The target is an EthD domain-containing protein from the Terrabacteria group: MYKLTVLYPVPADPAAFDAHYSSVHVPLVHELPGLLRLEVAHVVATPDGSTPPYHLMAELYFADIESLQASMGGPQGQAAAADMSNFSSGATMLVCAVTP

The starting antibody Fv, with its heavy chain (HC) and light chain (LC) each numbered sequentially: VH: QVQLVQSGAEVKKPGASVKVSCKASGYTSTKDLMHWVRQAPGQGLEWMGRIFGLTGGTKYAPRLQDRVTMTRDTSTSTVYMELSSLRSEDTAVYYCARWDLSDDKGTYYWGQGTTVTVSS VL: DVVMTQSPLSLPVTLGQPASISCKSSQSLLYFLFFYKLNWFQQRPGQSPRRLIYEASKRDSGVPDRFSGSGSGTDFTLKISRVEAEDVGVYYCMQNLELPDTFGQGTRLEIK

This is the structural model for those sequences.
Amino acid sequence: MYKLTVLYPVPADPAAFDAHYSSVHVPLVHELPGLLRLEVAHVVATPDGSTPPYHLMAELYFADIESLQASMGGPQGQAAAADMSNFSSGATMLVCAVTP
Amino acid sequence: QVQLVQSGAEVKKPGASVKVSCKASGYTSTKDLMHWVRQAPGQGLEWMGRIFGLTGGTKYAPRLQDRVTMTRDTSTSTVYMELSSLRSEDTAVYYCARWDLSDDKGTYYWGQGTTVTVSS
Amino acid sequence: DVVMTQSPLSLPVTLGQPASISCKSSQSLLYFLFFYKLNWFQQRPGQSPRRLIYEASKRDSGVPDRFSGSGSGTDFTLKISRVEAEDVGVYYCMQNLELPDTFGQGTRLEIK
């Protein structure tokens, strides 16, 4: 199992970010072929109380690296990537092998 | 079959603005990226920016960012590119190019081009 | 900005012979461990550009199989196995990994 981890930096307008993300971006992500699961989490704190550098984290699960790559490289993945600039200044993306 | 039809040639003076339209005819999906690319006489291609059809979200080339605006009218399947504060260096053929993200092959095609001449 | 460098800039070719055009990028064009965000366009005299190749090696719809793309990382090649008269024009590589999208200088292919 593989996942794509997406970390969104703190936006200028968190309410506008959340509104667009939930109403526009999440539906685009659910169109991704081979997507097994989407987890979305808002960052609320760091353990030391410092200001978190991220607002929201998404985790997209796929059966294998090939299905992740095919999904992200296909038209649905490109539409989701194109939408990211509408609500975020950028994102850190990590391709991870999931260990049981 | 989708065709991109651009507005006609323009002659402008320095300091003016130009607005070029690009209309998609035939089947059209809003899941597309509409790019604008220009070509000065005898020169290569320069990317100006793009608009995402689904959301209207734009990205512009940094060196044009303060002079270019791209908009869309989804009811007419038309995108617009406006370039302000024109200079003689902006004399070029302006192309729209569509990347259709609604199918697996991602069809990519160009308009016929619009000649913009900036002269005093 | 990612700099795209083509060679040669002028390519005279005999009809029916192969042609090869090189494109080098100033950084890797790898996307999601597998895809290269490298495209090839053809511009025939007096016409709009046309995409030939996307993702370094995939032919666009309606592109003859005599056109092929290859390469990885920063080094890419467009090949025409047998040049035809209709292939006269300027060929551009373009990266779309990082904004702004950037083009190579172009390679003028002519029949000698």
């Amino acid at each position: 199992m593989y996942k794509l981890t997406v970390l969104y930096p703190v936006p200028a307008d968190p309410a506008a970010f959340d509104a667009h993300y939930s109403s526009v971006h999440v539906p685009l992500v659910h169109e991704l072929p081979g997507l097994l699961r989407l987890e979305v989490a808002h960052v609320v704190a760091t353990p030391d109380g410092s200001t978190p550098p991220y607002h929201l984290m998404a985790e997209l699960y796929f059966a294998d690296i090939e299905s992740l790559q095919a999904s992200m490289g296909g038209p649905q993945g490109q539409a989701a990537a194109a939408d990211m600039s509408n609500f975020s200044s950028g994102a850190t993306m990590l391709v991870c092998a999931v260990t049981p | 079959q989708v065709q991109l039809v651009q507005s006609g040639a323009e002659v402008k003076k320095p300091g003016a603005s130009v607005k070029v339209s690009c209309k998609a005819s035939g089947y059209t999906s809003t899941k597309d990226l509409m790019h604008w690319v220009r070509q000065a006489p005898g020169q290569g291609l320069e990317w100006m920016g793009r608009i995402f059809g689904l959301t209207g979200g734009t990205k512009y080339a940094p060196r044009l960012q303060d002079r270019v605006t791209m908009t869309r009218d989804t009811s007419t399947s038309t995108v617009y590119m406006e370039l302000s504060s024109l200079r003689s260096e902006d004399t070029a053929v302006y192309y729209c190019a569509r990347w259709d993200l609604s199918d697996d092959k991602g069809t990519y095609y160009w308009g016929q081009g619009t000649t913009v001449t900036v002269s005093s | 900005d990612v700099v795209m460098t083509q060679s040669p800039l002028s390519l005279p070719v005999t009809l029916g012979q192969p042609a090869s055009i090189s494109c080098k990028s100033s950084q890797s064009l790898l996307y999601f461990l597998f895809f290269y965000k490298l495209n090839w366009f053809q511009q025939r005299p007096g016409q709009s550009p046309r995409r030939l190749i996307y993702e370094a090696s995939k032919r666009d719809s309606g592109v003859p199989d005599r056109f092929s793309g290859s390469g990885s990382g920063t080094d890419f090649t467009l090949k025409i196995s047998r040049v035809e008269a209709e292939d006269v024009g300027v060929y551009y590589c373009m990266q779309n990994l990082e904004l702004p999208d950037t083009f190579g200088q172009g390679t003028r292919l002519e029949i000698k």

All structures and outcomes here come from computed assessments of the interface, not from measurements.

HC L101F with LC F34V is predicted to strengthen binding. In CDR-H3, F101 keeps the leucine's contacts with target Q78 and A79 and also reaches P75. In CDR-L1, the smaller V34 still rests against target Q69, so that contact needs no ring. Neither change can be credited alone, and both enter the baseline, the design from which further mutants are made.

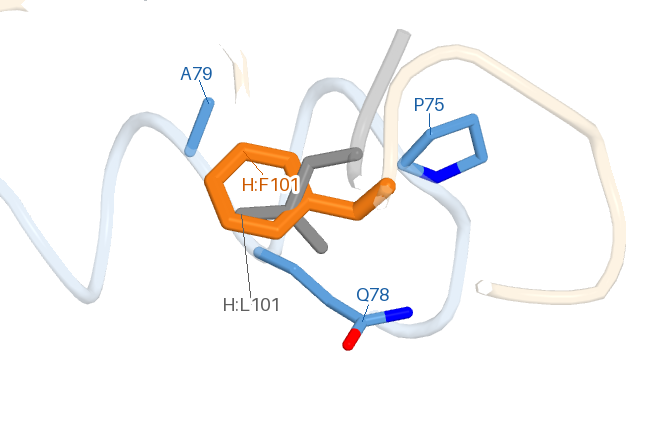
HC L101F beside target P75, Q78 and A79, with the old side chain in gray, the new one in orange and target residues in blue. Throughout, dashed lines are the polar contacts of just the one model drawn; the text counts only contacts that most of the models share.

HC W99Q with LC F35T is predicted to weaken binding. HC W99 in CDR-H3 lies against target Q78, which glutamine only grazes. LC F35 in CDR-L1 covers target Q69 and G73, whereas threonine makes no lasting contact. Glycine leaves the helix backbone exposed, a surface that a flat ring probably covers better than a short polar side chain.

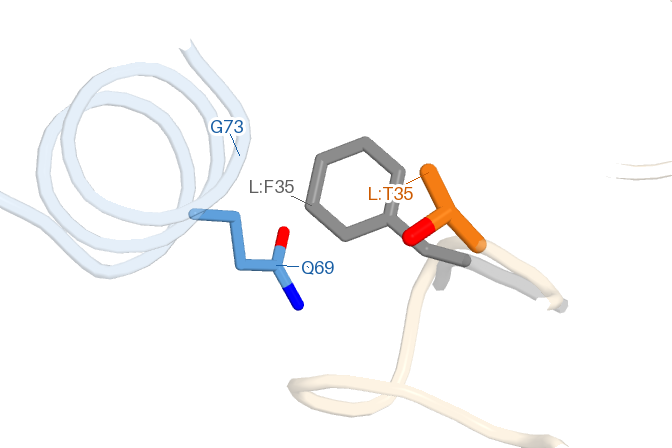
LC F35T beside target Q69 and G73.

The mutant HC L33D/R50S/F101M is predicted to be damaging. D33 in CDR-H1 loses the packing against target A82, S50 in CDR-H2 gives up light contact with A82 and S85, and M101 retains only P75. Although new contacts form elsewhere, the salt bridge from HC K31 to target E31 and the hydrogen bond from HC T55 to target N86 disappear, suggesting a less favorable seating of the antibody.

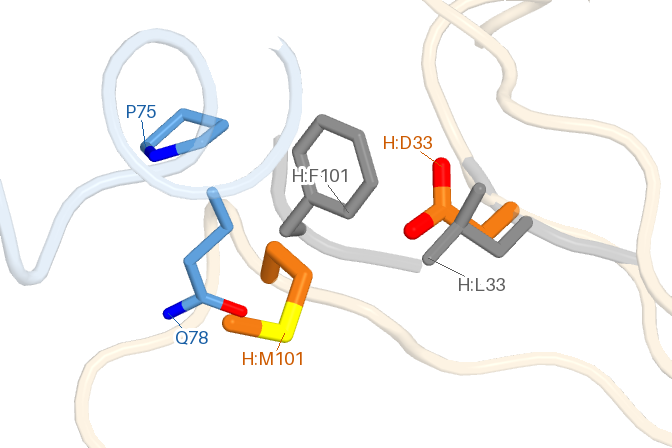
HC F101M and L33D near target P75 and Q78, with the old binder overlaid on the new pose.

On its own, HC L33W is predicted to be severely damaging. The baseline leucine sits against target A82, but with tryptophan the antibody cannot be placed reliably. The indole may be too bulky for this close approach to the helix.

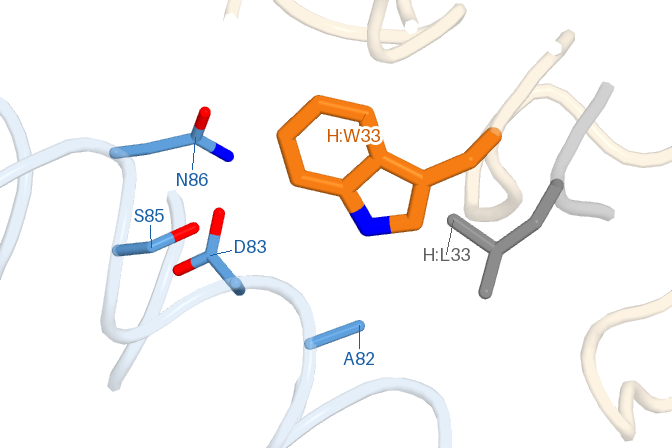
HC L33W near target A82, D83, S85 and N86.

For HC F52N, the prediction is much weaker binding. F52 in CDR-H2 lies across target A82 and D83, and the mutant yields no dependable model of the complex. A small polar amide probably cannot replace the broad nonpolar face that the ring offers the helix.

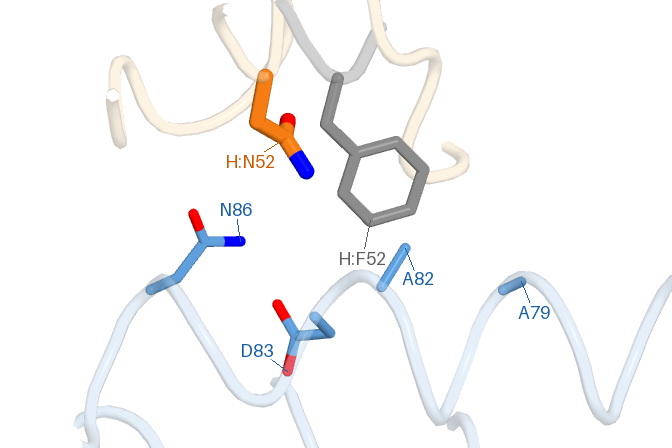
HC F52N near target A79, A82, D83 and N86.

Pairing HC R50S with LC V34Y is predicted to weaken binding greatly. LC Y34 meets target Q69 as valine does, while HC S50 loses arginine's glancing contact with target A82 and S85. HC L33, K59 and F101 also release target A82, S85 and Q78, respectively, although HC W99 gains P75 and A79. The arginine may help position the heavy chain, but a cost from the tyrosine cannot be excluded.

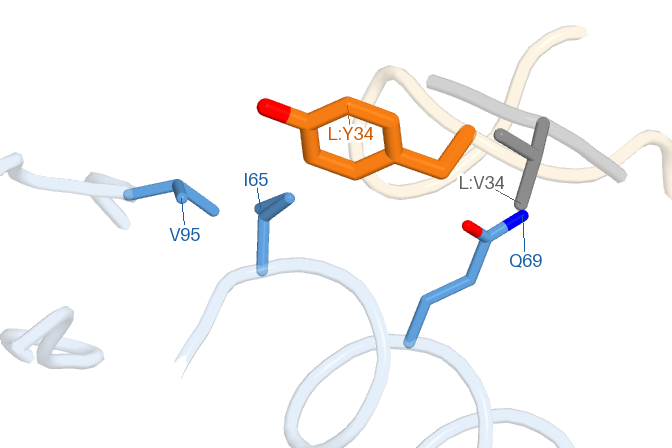
LC V34Y near target I65, Q69 and V95.

HC W99L/Y108F with LC L99F is predicted to be advantageous. HC L99 only brushes target Q78, where tryptophan packs, and HC F101 loses target P75. Neither HC 108 in CDR-H3 nor LC 99 in CDR-L3 contacts the target steadily, before or after. The contacts do not explain the gain, which might arise from packing within the antibody. All three changes join the baseline.

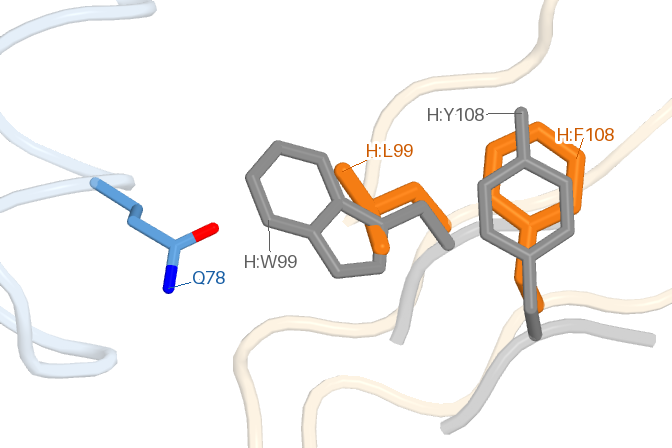
HC W99L and Y108F, shown with target Q78.

Severe damage is predicted for HC R50Y/T55N with LC F32S. In the baseline, HC R50 and T55 in CDR-H2 hydrogen-bond to target S85 and N86, respectively. LC F32 in CDR-L1 nestles among target L4, L68, M72, M93 and V95, and its backbone hydrogen-bonds to Q69. The mutant has no credible binding orientation. Serine seems poorly suited to that hydrophobic patch, though disrupted heavy-chain hydrogen bonds could also contribute.

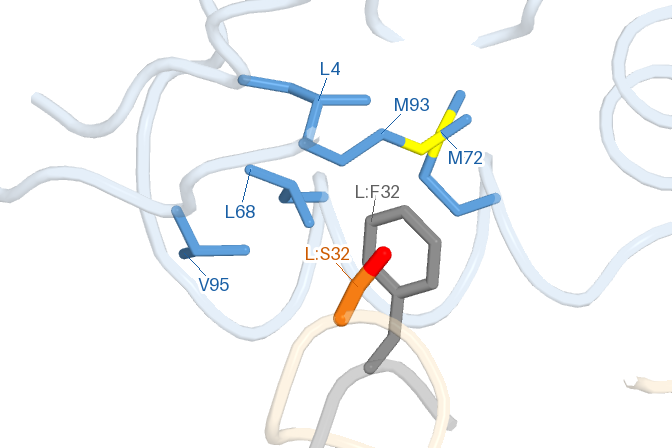
LC F32S at target L4, L68, M72, M93 and V95.

HC F101L, which restores the starting residue, is predicted to strengthen binding. Leucine keeps target Q78 and A79 and gives up the ring's contact with A82, so added contact is not the explanation. It may simply fit better in the altered CDR-H3, and the earlier gain need not have come from phenylalanine. L101 is carried into the baseline.

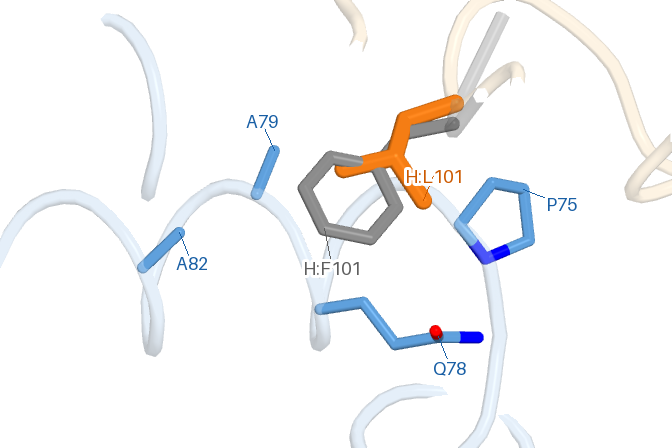
HC F101L beside target P75, Q78, A79 and A82.

With LC F32L, binding is predicted to weaken. Leucine preserves the backbone hydrogen bond to target Q69 and touches Q69 and M72, but no longer reaches L4, L68, M93 or V95. Some heavy-chain contacts also rearrange. This isolated change suggests that hydrophobicity is not enough, and that the patch favors the reach and breadth of the ring.

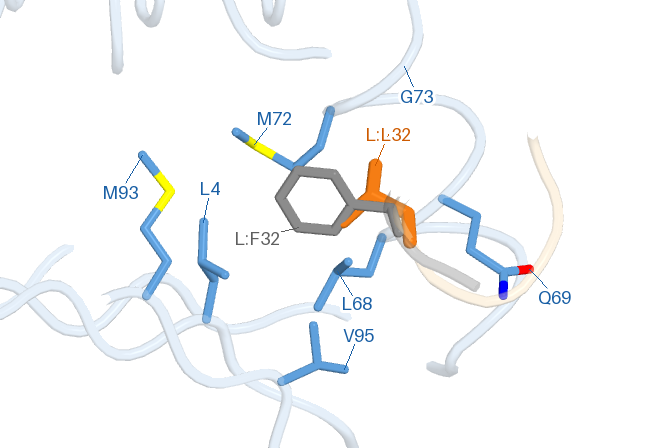
LC F32L among target L4, L68, Q69, M72, G73, M93 and V95.

HC R50M/L54M is predicted to be highly damaging. R50 now hydrogen-bonds to target S85 and the backbone of A82, which methionine's side chain cannot do. Also in CDR-H2, residue 54 moves from target L28 to P27 and E31. Despite some new packing nearby, HC T55 loses its bond to target N86 and HC L101 leaves target Q78. Lost polar anchoring and a shifted loop are both plausible causes.

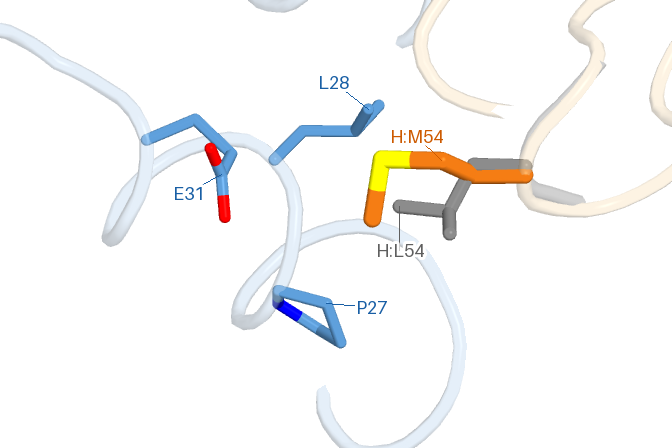
HC L54M near target P27, L28 and E31, with the old binder overlaid on the new pose.

Combining HC T58H with LC F32Q/E55Q is predicted to weaken binding sharply, and the modelled placement becomes uncertain. In the baseline, HC T58 in CDR-H2 only skims target S85 and N86, as LC E55 in CDR-L2 does target G73. A polar glutamine facing the hydrophobic patch from LC 32 is therefore the likeliest cause, although this mutant does not isolate it.

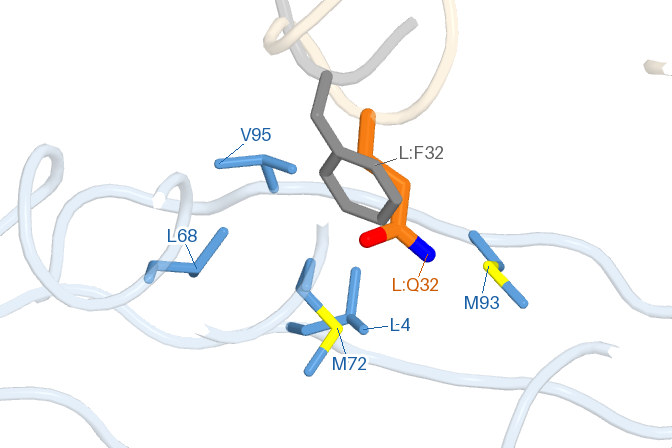
LC F32Q at target L4, L68, M72, M93 and V95.

The mutant HC L33W/F52W/T58Q is predicted to be very damaging. W33 packs against target A82, W52 keeps A79 and A82 but loses D83, and Q58 has no stable target contact. HC R50, though unchanged, loses its hydrogen bonds to target A82 and S85. The larger rings may crowd the arginine away from its partners, consistent with the poor result for HC L33W alone.

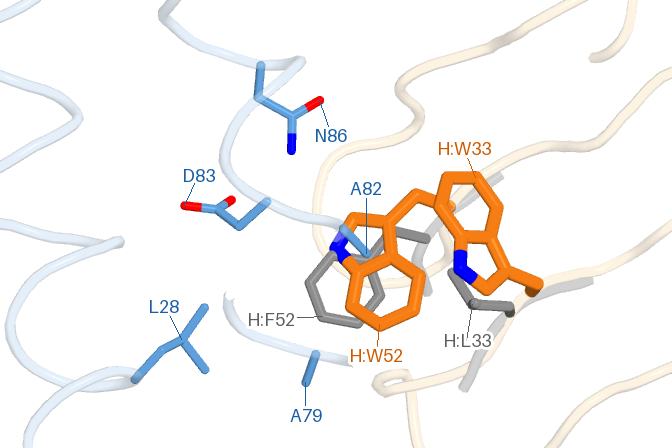
HC F52W and L33W near target L28, A79, A82, D83 and N86.

HC T58Y is predicted to be tolerated, leaving binding about the same. Tyrosine makes only marginal contact with target S85, so this peripheral position appears to have room for a ring. Elsewhere, gains and losses may offset each other. HC T55 adds contacts with target V24 and D83, while HC R50 trades its bond to target A82 for packing, HC L54 leaves target L28 and LC F32 leaves target M93. The change is not carried forward.

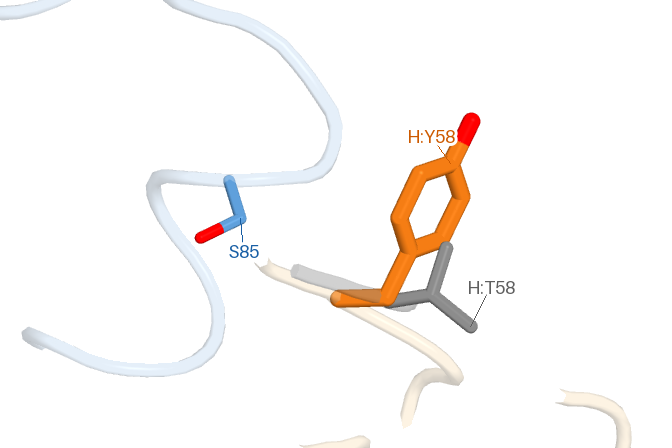
HC T58Y beside target S85.

Weaker binding is predicted for HC L99E with LC V34N. LC N34 stays against target Q69 and adds a hydrogen bond to it, and the backbone of HC G57 gains one to target N86. HC E99, like leucine, hardly reaches target Q78. These contacts do not account for the decline; one possibility is the cost of partly burying a charge in CDR-H3.

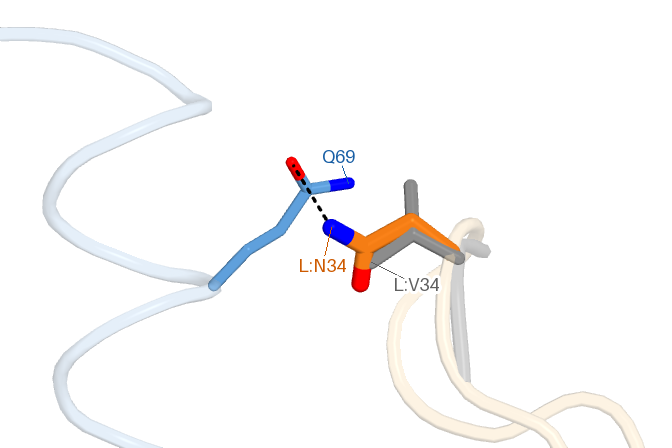
LC V34N beside target Q69.

The best design overall carries HC W99L/Y108F and LC F34V/L99F, and is predicted to bind far more favorably than the start, with a confidently modelled interface: VH: QVQLVQSGAEVKKPGASVKVSCKASGYTSTKDLMHWVRQAPGQGLEWMGRIFGLTGGTKYAPRLQDRVTMTRDTSTSTVYMELSSLRSEDTAVYYCARLDLSDDKGTFYWGQGTTVTVSS VL: DVVMTQSPLSLPVTLGQPASISCKSSQSLLYFLVFYKLNWFQQRPGQSPRRLIYEASKRDSGVPDRFSGSGSGTDFTLKISRVEAEDVGVYYCMQNLEFPDTFGQGTRLEIK

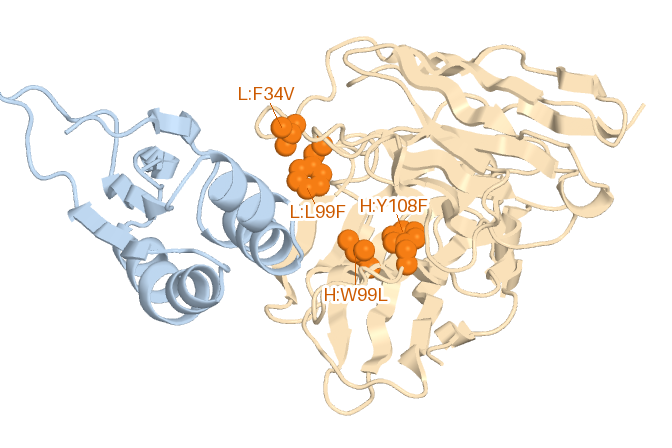
The final complex, with the target in pale blue, the binder in pale orange and side chains that differ from the start as orange spheres.

The predictions favor a binder that covers the target's hydrophobic patch of L4, L68, M72, M93 and V95 with phenylalanine at LC 32. Beside it, LC F35 lays a ring over target Q69 and G73, and valine suffices at LC 34. Along the target helix from Q78 to N86, the favored arrangement combines nonpolar packing from HC F52 and L101 with hydrogen bonds from HC R50 and T55. HC L54 adds packing against target L28, and HC K31 supplies a positive charge opposite target E31. Leucine at HC 99 and phenylalanine at HC 108 and LC 99 are favored as a group, despite little direct contact.

The predictions argue against shrinking LC F32, making HC F52 small and polar, or placing tryptophan at HC 33. With less certainty, since the changes come in combinations, they also disfavor replacing HC R50, removing the ring at LC 35, and putting polar or charged residues at HC 99 or LC 32.